# Editing a minibinder against a DUF433 domain-containing protein

The target is a DUF433 domain-containing protein from Verrucomicrobiota.

Target sequence: MEATMSTTAVDVGSLVVRSARVVGGKPCLRGHRVPVHRIAGWWRLGLSLEEIGEKVPSLGPAEIHAALAYYHLNRAEIEGYLEEDREALGSVAASDRSA

Starting binder sequence: NRFSRREFTKEIYILIIIIYFFLLDLVETFSDIAILIKDGSEKSEVENVIKYAIHLIKEIRKDAKKLEEELKQ

Structure prediction before any mutation:
Amino acid sequence: MEATMSTTAVDVGSLVVRSARVVGGKPCLRGHRVPVHRIAGWWRLGLSLEEIGEKVPSLGPAEIHAALAYYHLNRAEIEGYLEEDREALGSVAASDRSA
Amino acid sequence: NRFSRREFTKEIYILIIIIYFFLLDLVETFSDIAILIKDGSEKSEVENVIKYAIHLIKEIRKDAKKLEEELKQ
Repeated sequence: MEATMSTTAVDVGSLVVRSARVVGGKPCLRGHRVPVHRIAGWWRLGLSLEEIGEKVPSLGPAEIHAALAYYHLNRAEIEGYLEEDREALGSVAASDRSA
Repeated sequence: NRFSRREFTKEIYILIIIIYFFLLDLVETFSDIAILIKDGSEKSEVENVIKYAIHLIKEIRKDAKKLEEELKQ
């Protein structure tokens, strides 16, 4: 069998990155300043993936799914950032979607 | 009826939270701008982050207008 093109697939993990200069080094979508915890926060409010995409039109479905996958795999971390958001806003934290 | 009293209240609550999320992101974005300037980053990189801040401001204005309309009902 000739050499295959099996290595041309996009690495989904590469869609989530950290940079000290972007949102204090918190996980964000590559090429965007949108943190994973923002996507997770909207999802926990009950927004659909379509509604989330409408809030950040530059993101495609792949980025939104990658953020949610990162959230579900790193729940304690991301929920910690959501708690920081809640503390910053006082008592306006939205409904909680249980895991 | 398209909107019940519970759904109308829920929609207003969700809009308020969405606006607050954008406001938090705006504050963070200006913090990032300050860091970039302090670090001597390229002018074009700072300008791109400012463009993102402007986008957040536009989204806040849009959602605030929606909130105003919902409160009239």

All structures here are computed, and each effect is judged from the modelled interface rather than measured.

## Mutant 1

Changing the binder's F to Q at position 21 and D to I at position 32 has a negative predicted effect. In the parent sequence's first helix, F21 rests against target R38, G41, W42 and L45, while D32 forms a salt bridge with target R33 and hydrogen-bonds to the V23 backbone. Isoleucine can make neither polar bond, but the mutant has no reliable placement, so the cause is uncertain.

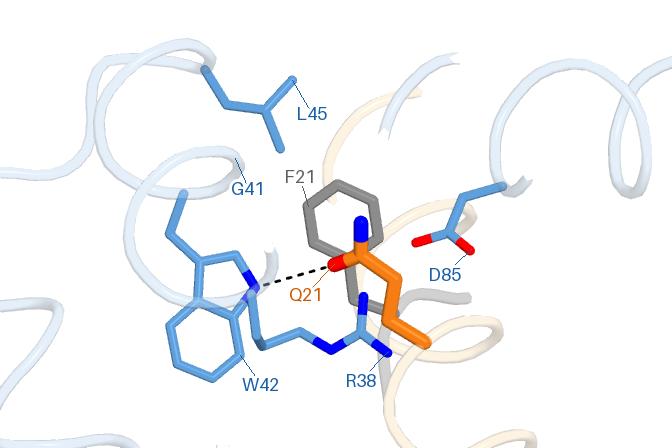
F to Q at position 21, with the old side chain gray, the new one orange, and target R38, G41, W42 and L45 blue. Only one of the repeated predictions is pictured each time, with dashes for its possible hydrogen bonds; only those that persist from model to model count as bonds in the text.

## Mutant 2

With Y to R at position 20, F to Y at position 22 and D to E at position 32, the predicted effect is negative. Binder Y20 originally meets target L89, and F22 meets target W42 and K55. Added polarity or the longer acid may fit poorly, though the modelled complex is too uncertain to tell.

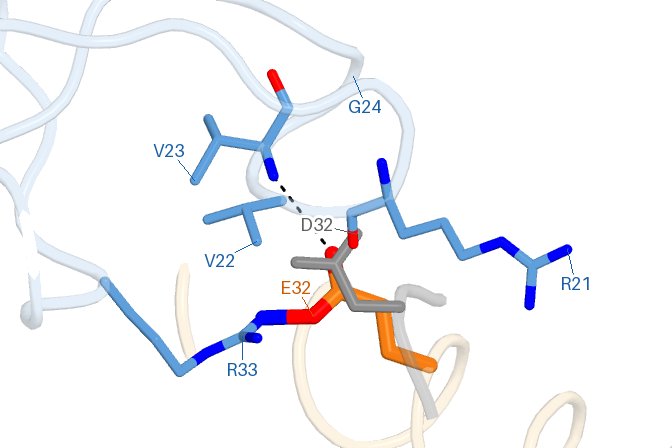
D to E at position 32, near target V22, V23 and R33.

## Mutant 3

The edits I to K at position 18 and E to S at position 45 give a strongly negative predicted effect. Binder I18 lies against target L47 and K55, whereas E45 only grazes target R21. A lysine at 18 could repel K55, but no dependable binding arrangement emerges to confirm this.

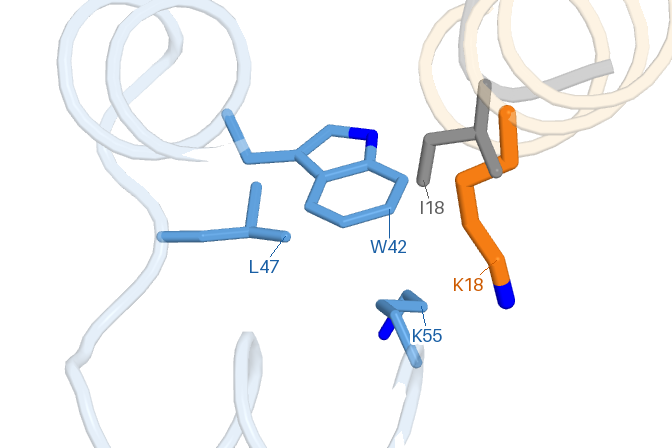
I to K at position 18, beside target W42, L47 and K55.

## Mutant 4

For I to E at position 18 with D to W at position 39, the predicted effect is negative. Binder E18 trades packing on target L47 and K55 for a salt bridge to K55. Binder W39 still touches target R21 but loses the aspartate's salt bridge. The new charge pair apparently cannot cover these losses.

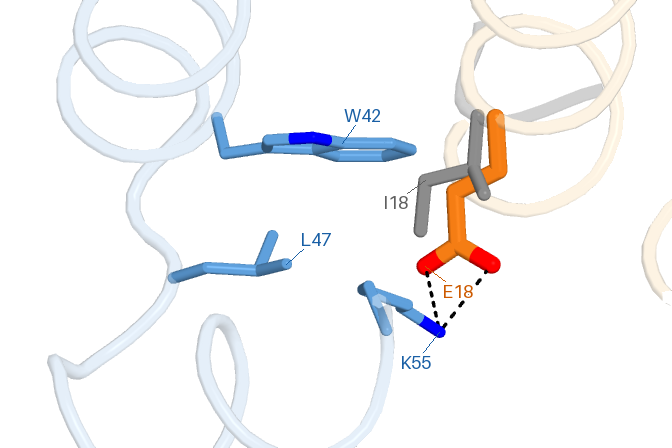
I to E at position 18, with target W42, L47 and K55.

## Mutant 5

This mutant combines L to K at position 24, D to E at position 25 and L to Q at position 36, and its predicted effect is strongly negative. In the parent sequence, the leucines contact target D85 and R21 respectively, and D25 pairs with target R38. Lysine might repel R38, or glutamate overreach it, but the mutant's position on the target is unresolved.

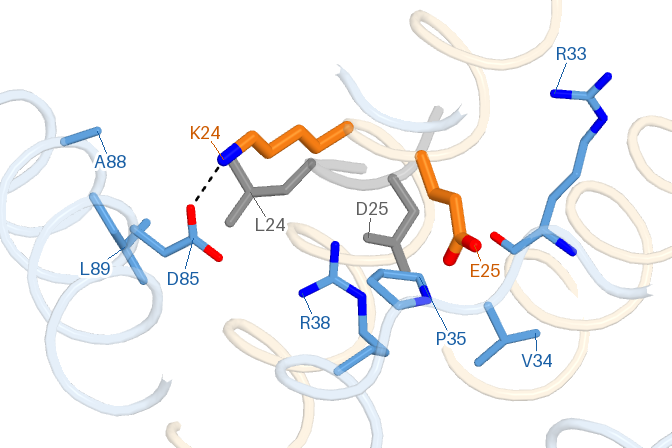
D to E at position 25 and L to K at position 24, near target R38 and D85.

## Mutant 6

A strongly negative predicted effect follows from D to R at position 32 and D to W at position 39. The edits remove the acids that pair with target R33 and R21. The new contacts cannot be read with confidence, although an arginine facing R33 would plausibly turn attraction into repulsion.

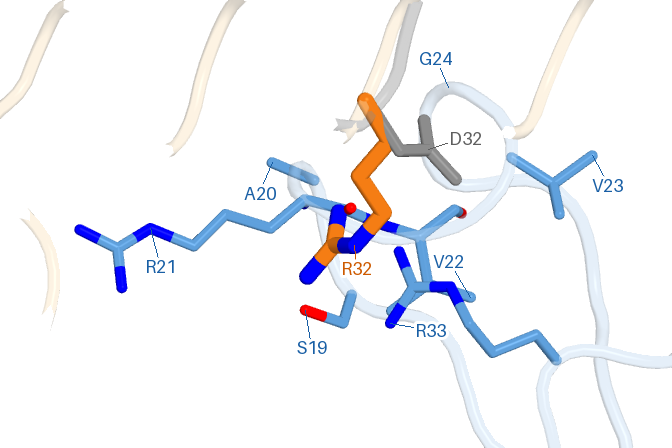
D to R at position 32, overlaid on the parent sequence's pose near target R21, V23 and R33.

## Mutant 7

Editing D to N at position 32 and Y to M at position 52 gives a negative predicted effect. Both original residues engage target R33, and the edits remove a charge and an aromatic ring, each a natural partner for arginine. Without a trustworthy pose, that explanation remains tentative.

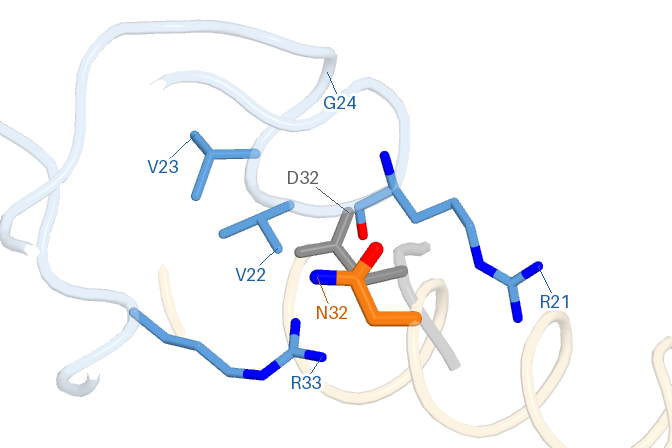
D to N at position 32, beside target V23 and R33.

## Mutant 8

With F to D at position 21 and L to F at position 56, the predicted effect is positive. Binder D21 gives up the ring's contacts with target G41 and L45, but forms salt bridges with R38 and R86 and a hydrogen bond to W42. These partners seem to suit a short acid despite nearby target D85.

On the binder's second helix, F56 brushes target R33, Y52 gains packing on target H32, and H55 bonds to the target K55 backbone. Neither edit can be credited alone, and both enter the parent sequence.

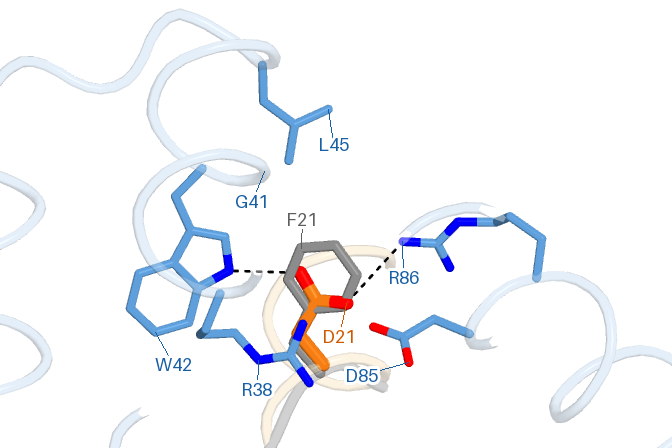
F to D at position 21, among target R38, W42, D85 and R86.

## Mutant 9

The predicted effect of L to W at position 24 and K to Q at position 66 is negative. Binder W24 replaces leucine's packing on target D85 with a hydrogen bond to its backbone, and binder Y52 loses its packing on target H32. Position 66 has no steady contact before or after, so the bulky ring is the likelier cause.

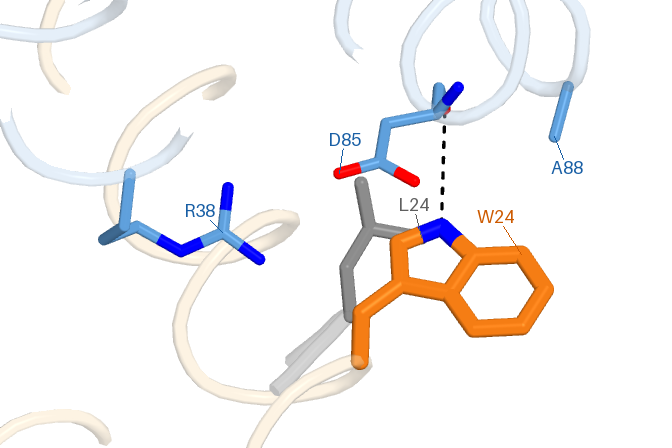
L to W at position 24, near target R38, D85 and A88.

## Mutant 10

Pairing Y to L at position 20 with L to E at position 24 produces a negative predicted effect. Binder L20 keeps contact with target L89 but loses a hydrogen bond to the D85 backbone. Binder E24 pairs with target R38, yet sits near the like-charged D85, while binder D25 stops packing on R38. This patch may now hold too many acids.

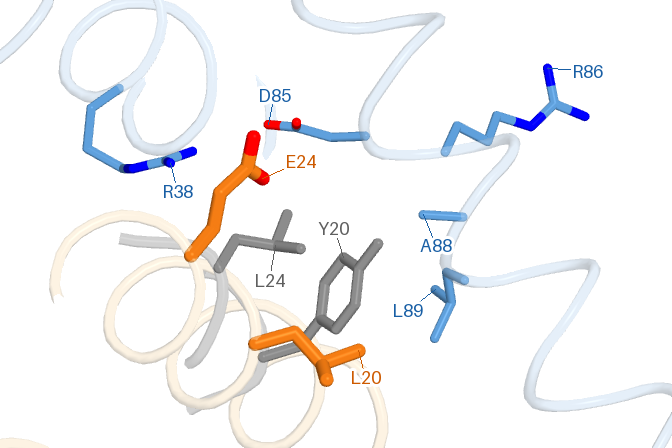
Y to L at position 20 and L to E at position 24, with target R38, D85 and L89.

## Mutant 11

For D to S at position 32 and L to D at position 36, the predicted effect is strongly negative. Binder S32 hydrogen-bonds to target R33 and the R21 backbone, leaving V23, while binder D36 and E45 take over salt bridging to R33. Farther away, binder F22 loses target W42 and K55, and binder V49 loses R33. The new polar bonds appear to come at the expense of packing.

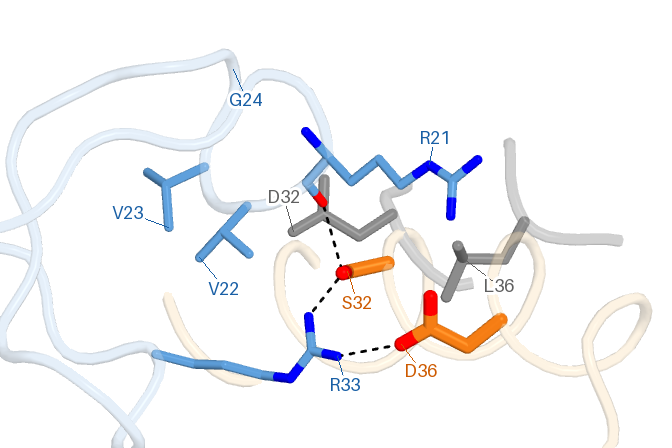
D to S at position 32 and L to D at position 36, near target R21, V23 and R33.

## Mutant 12

Changing D to E at position 21 and E to R at position 45 has a strongly negative predicted effect. A longer acid may disturb binder D21's bonds to target R38, W42 and R86, and the new arginine could repel target R21. The binder cannot be placed reliably, leaving both possibilities open.

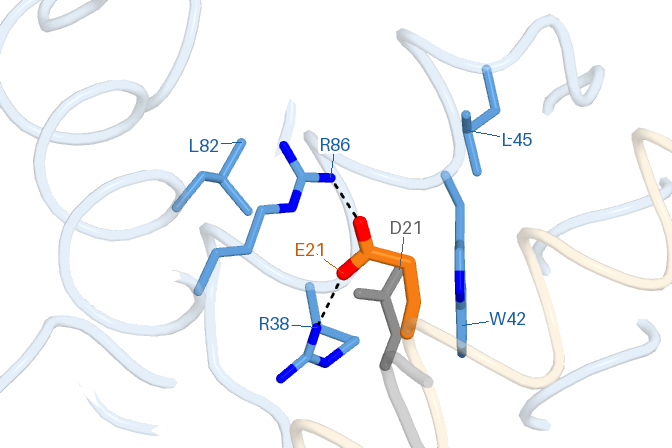
D to E at position 21, with target R38, W42 and R86.

## Mutant 13

Together, L to Q at position 24, L to M at position 36 and D to L at position 39 have an essentially neutral predicted effect. Binder Q24 preserves packing on target D85. Binder M36 loses a faint contact with target R21, and L39 loses the salt bridge to it, suggesting that this pairing is dispensable. The parent sequence stays unchanged.

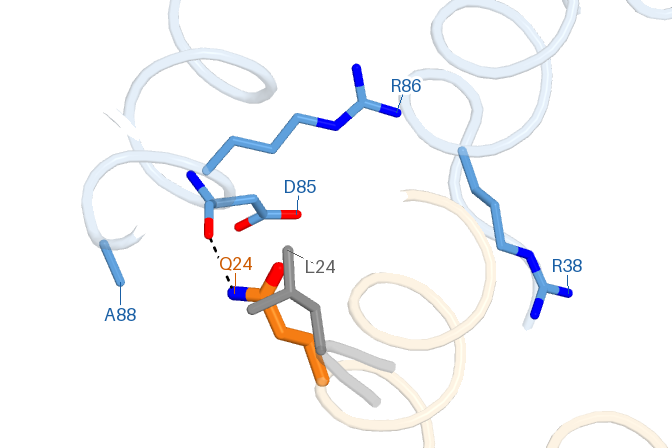
L to Q at position 24, beside target R38, D85 and A88.

## Mutant 14

The edits are Y to Q at position 20, S to A at position 41 and Y to W at position 52, and the predicted effect is positive. Binder W52 drops tyrosine's hydrogen bond to the target G31 backbone but extends its packing from H32 and R33 to V34 and V56. Binder Q20 still meets target L89, now joined by binder L24.

Positions 20 and 41 also lose hydrogen bonds, to the target D85 backbone and R21, so broader packing is a plausible source of the gain. All three edits carry forward, their separate effects unknown.

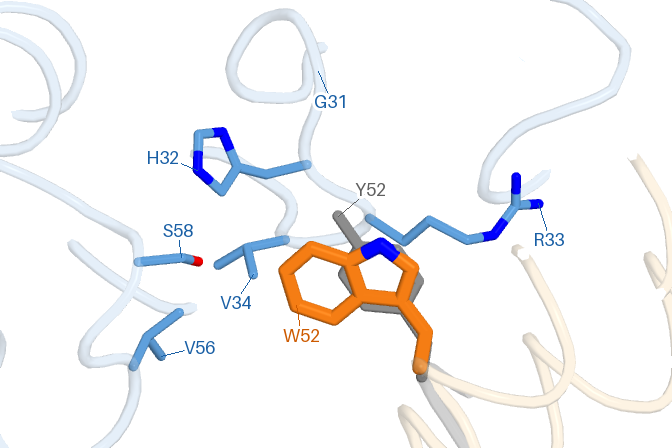
Y to W at position 52, among target H32, R33, V34 and V56.

## Mutant 15

With I to Y at position 18 and L to Y at position 36, the predicted effect is negative. Binder Y18 adds contact with target W42, and Y36 adds a hydrogen bond to the target R21 backbone. However, binder W52 loses target V56, and binder H55 and E59 lose target K55. Larger rings on the first helix may unseat the second.

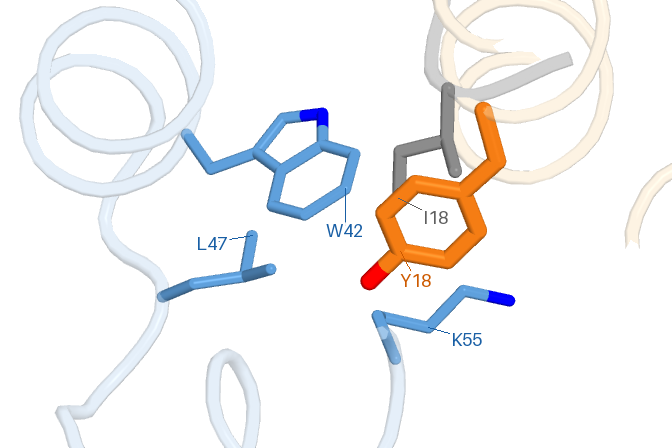
I to Y at position 18, near target W42, L47 and K55.

## Mutant 16

On its own, H to F at position 55 has a positive predicted effect. The histidine's hydrogen bond to the target K55 backbone gives way to packing on target V56 and P57. This nonpolar surface probably suits phenylalanine well enough to offset binder W52 losing target V56 and binder E59 losing its packing on K55. The edit joins the parent sequence.

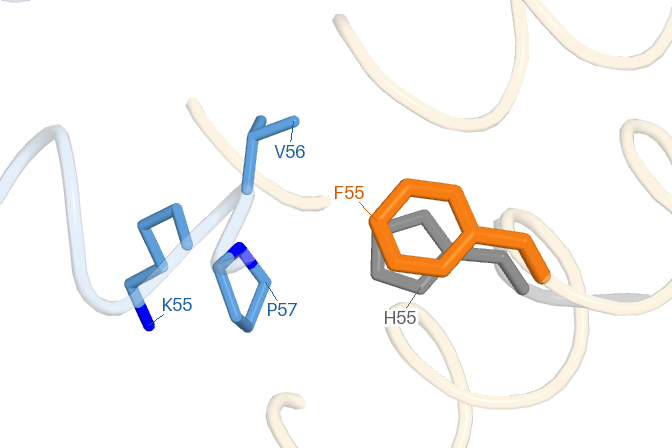
H to F at position 55, beside target K55, V56 and P57.

## Mutant 17

Combining I to W at position 17, E to F at position 28 and F to A at position 55 gives a negative predicted effect. Binder W17 keeps target L45 and reaches R86, while F28 keeps target V23 but loses a hydrogen bond to the G24 backbone. Binder A55 no longer reaches target V56 and P57, which probably contributes to the decline.

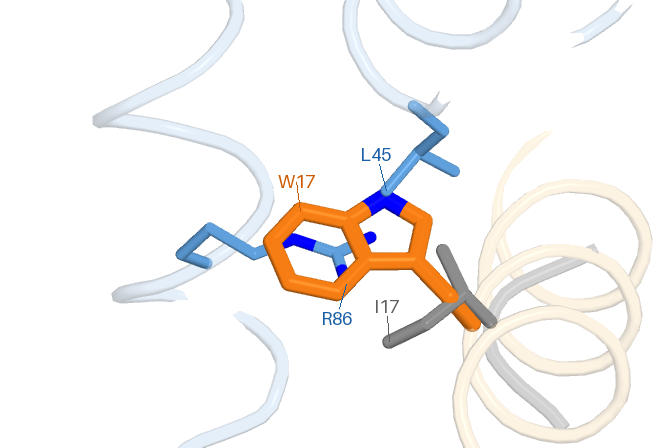
I to W at position 17, with target L45 and R86.

## Mutant 18

For E to Q at position 59 and D to E at position 63, the predicted effect is positive. Binder Q59 turns a glancing contact with target K55 into a hydrogen bond to its backbone, perhaps because an amide can donate one. The longer binder E63 keeps its salt bridge to K55 and also lies against it. Elsewhere, binder F56 gains target V34, and binder E28 loses its bond to target G24. Both edits are kept.

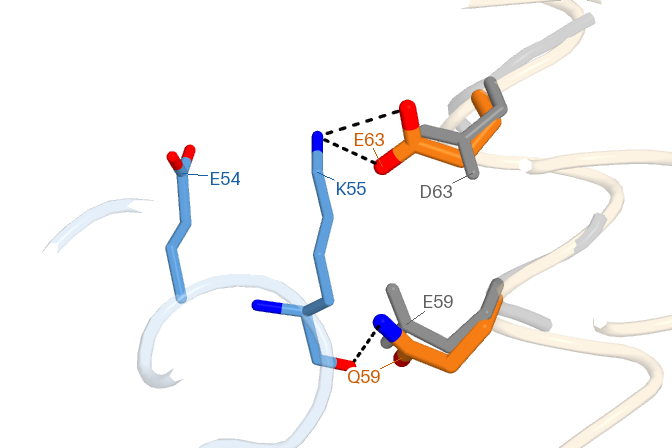
D to E at position 63 and E to Q at position 59, near target E54 and K55.

## The resulting design

Mutant 18 is the best design overall, with a confidently modelled interface and a strongly positive predicted effect relative to the start. It carries the edits of mutants 8, 14, 16 and 18.

Final binder sequence: NRFSRREFTKEIYILIIIIQDFLLDLVETFSDIAILIKDGAEKSEVENVIKWAIFFIKQIRKEAKKLEEELKQ

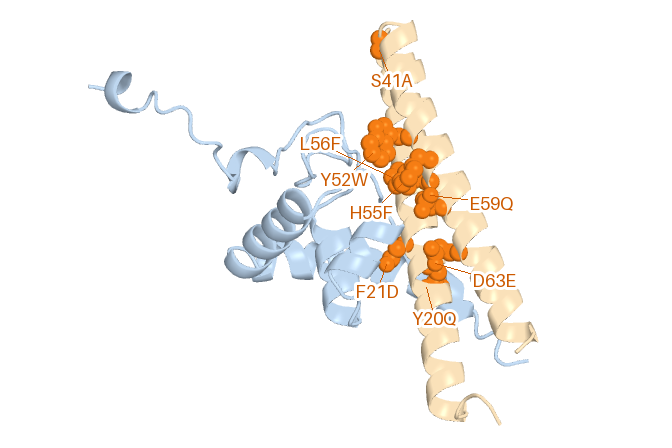
The final complex, with the target pale blue, the binder pale orange and side chains that differ from the start as orange spheres.

## What this target wants from a binder

On the binder's first helix, the predictions favor short acids facing arginines: D21 for target R38 and R86, D25 for R38, and D32 for R33 and the V23 backbone. Around them, nonpolar binder residues I17, I18 and F22 cover target L45, W42 and K55. Position 24 appears to suit a moderate, uncharged side chain, either leucine or glutamine.

On the second helix, they favor aromatic rings: W52 against target H32, R33 and V34, F56 against V34, and F55 against V56 and P57. Only F55's benefit is shown in isolation. Binder Q59 and E63 supply an amide and a long acid for target K55.

The predictions disfavor mutants that replace binder D32, put glutamine or glutamate at 21, or place a charge or large ring at 18 or 24, although each such edit comes with others. They also caution against gaining a local bond while losing established packing elsewhere.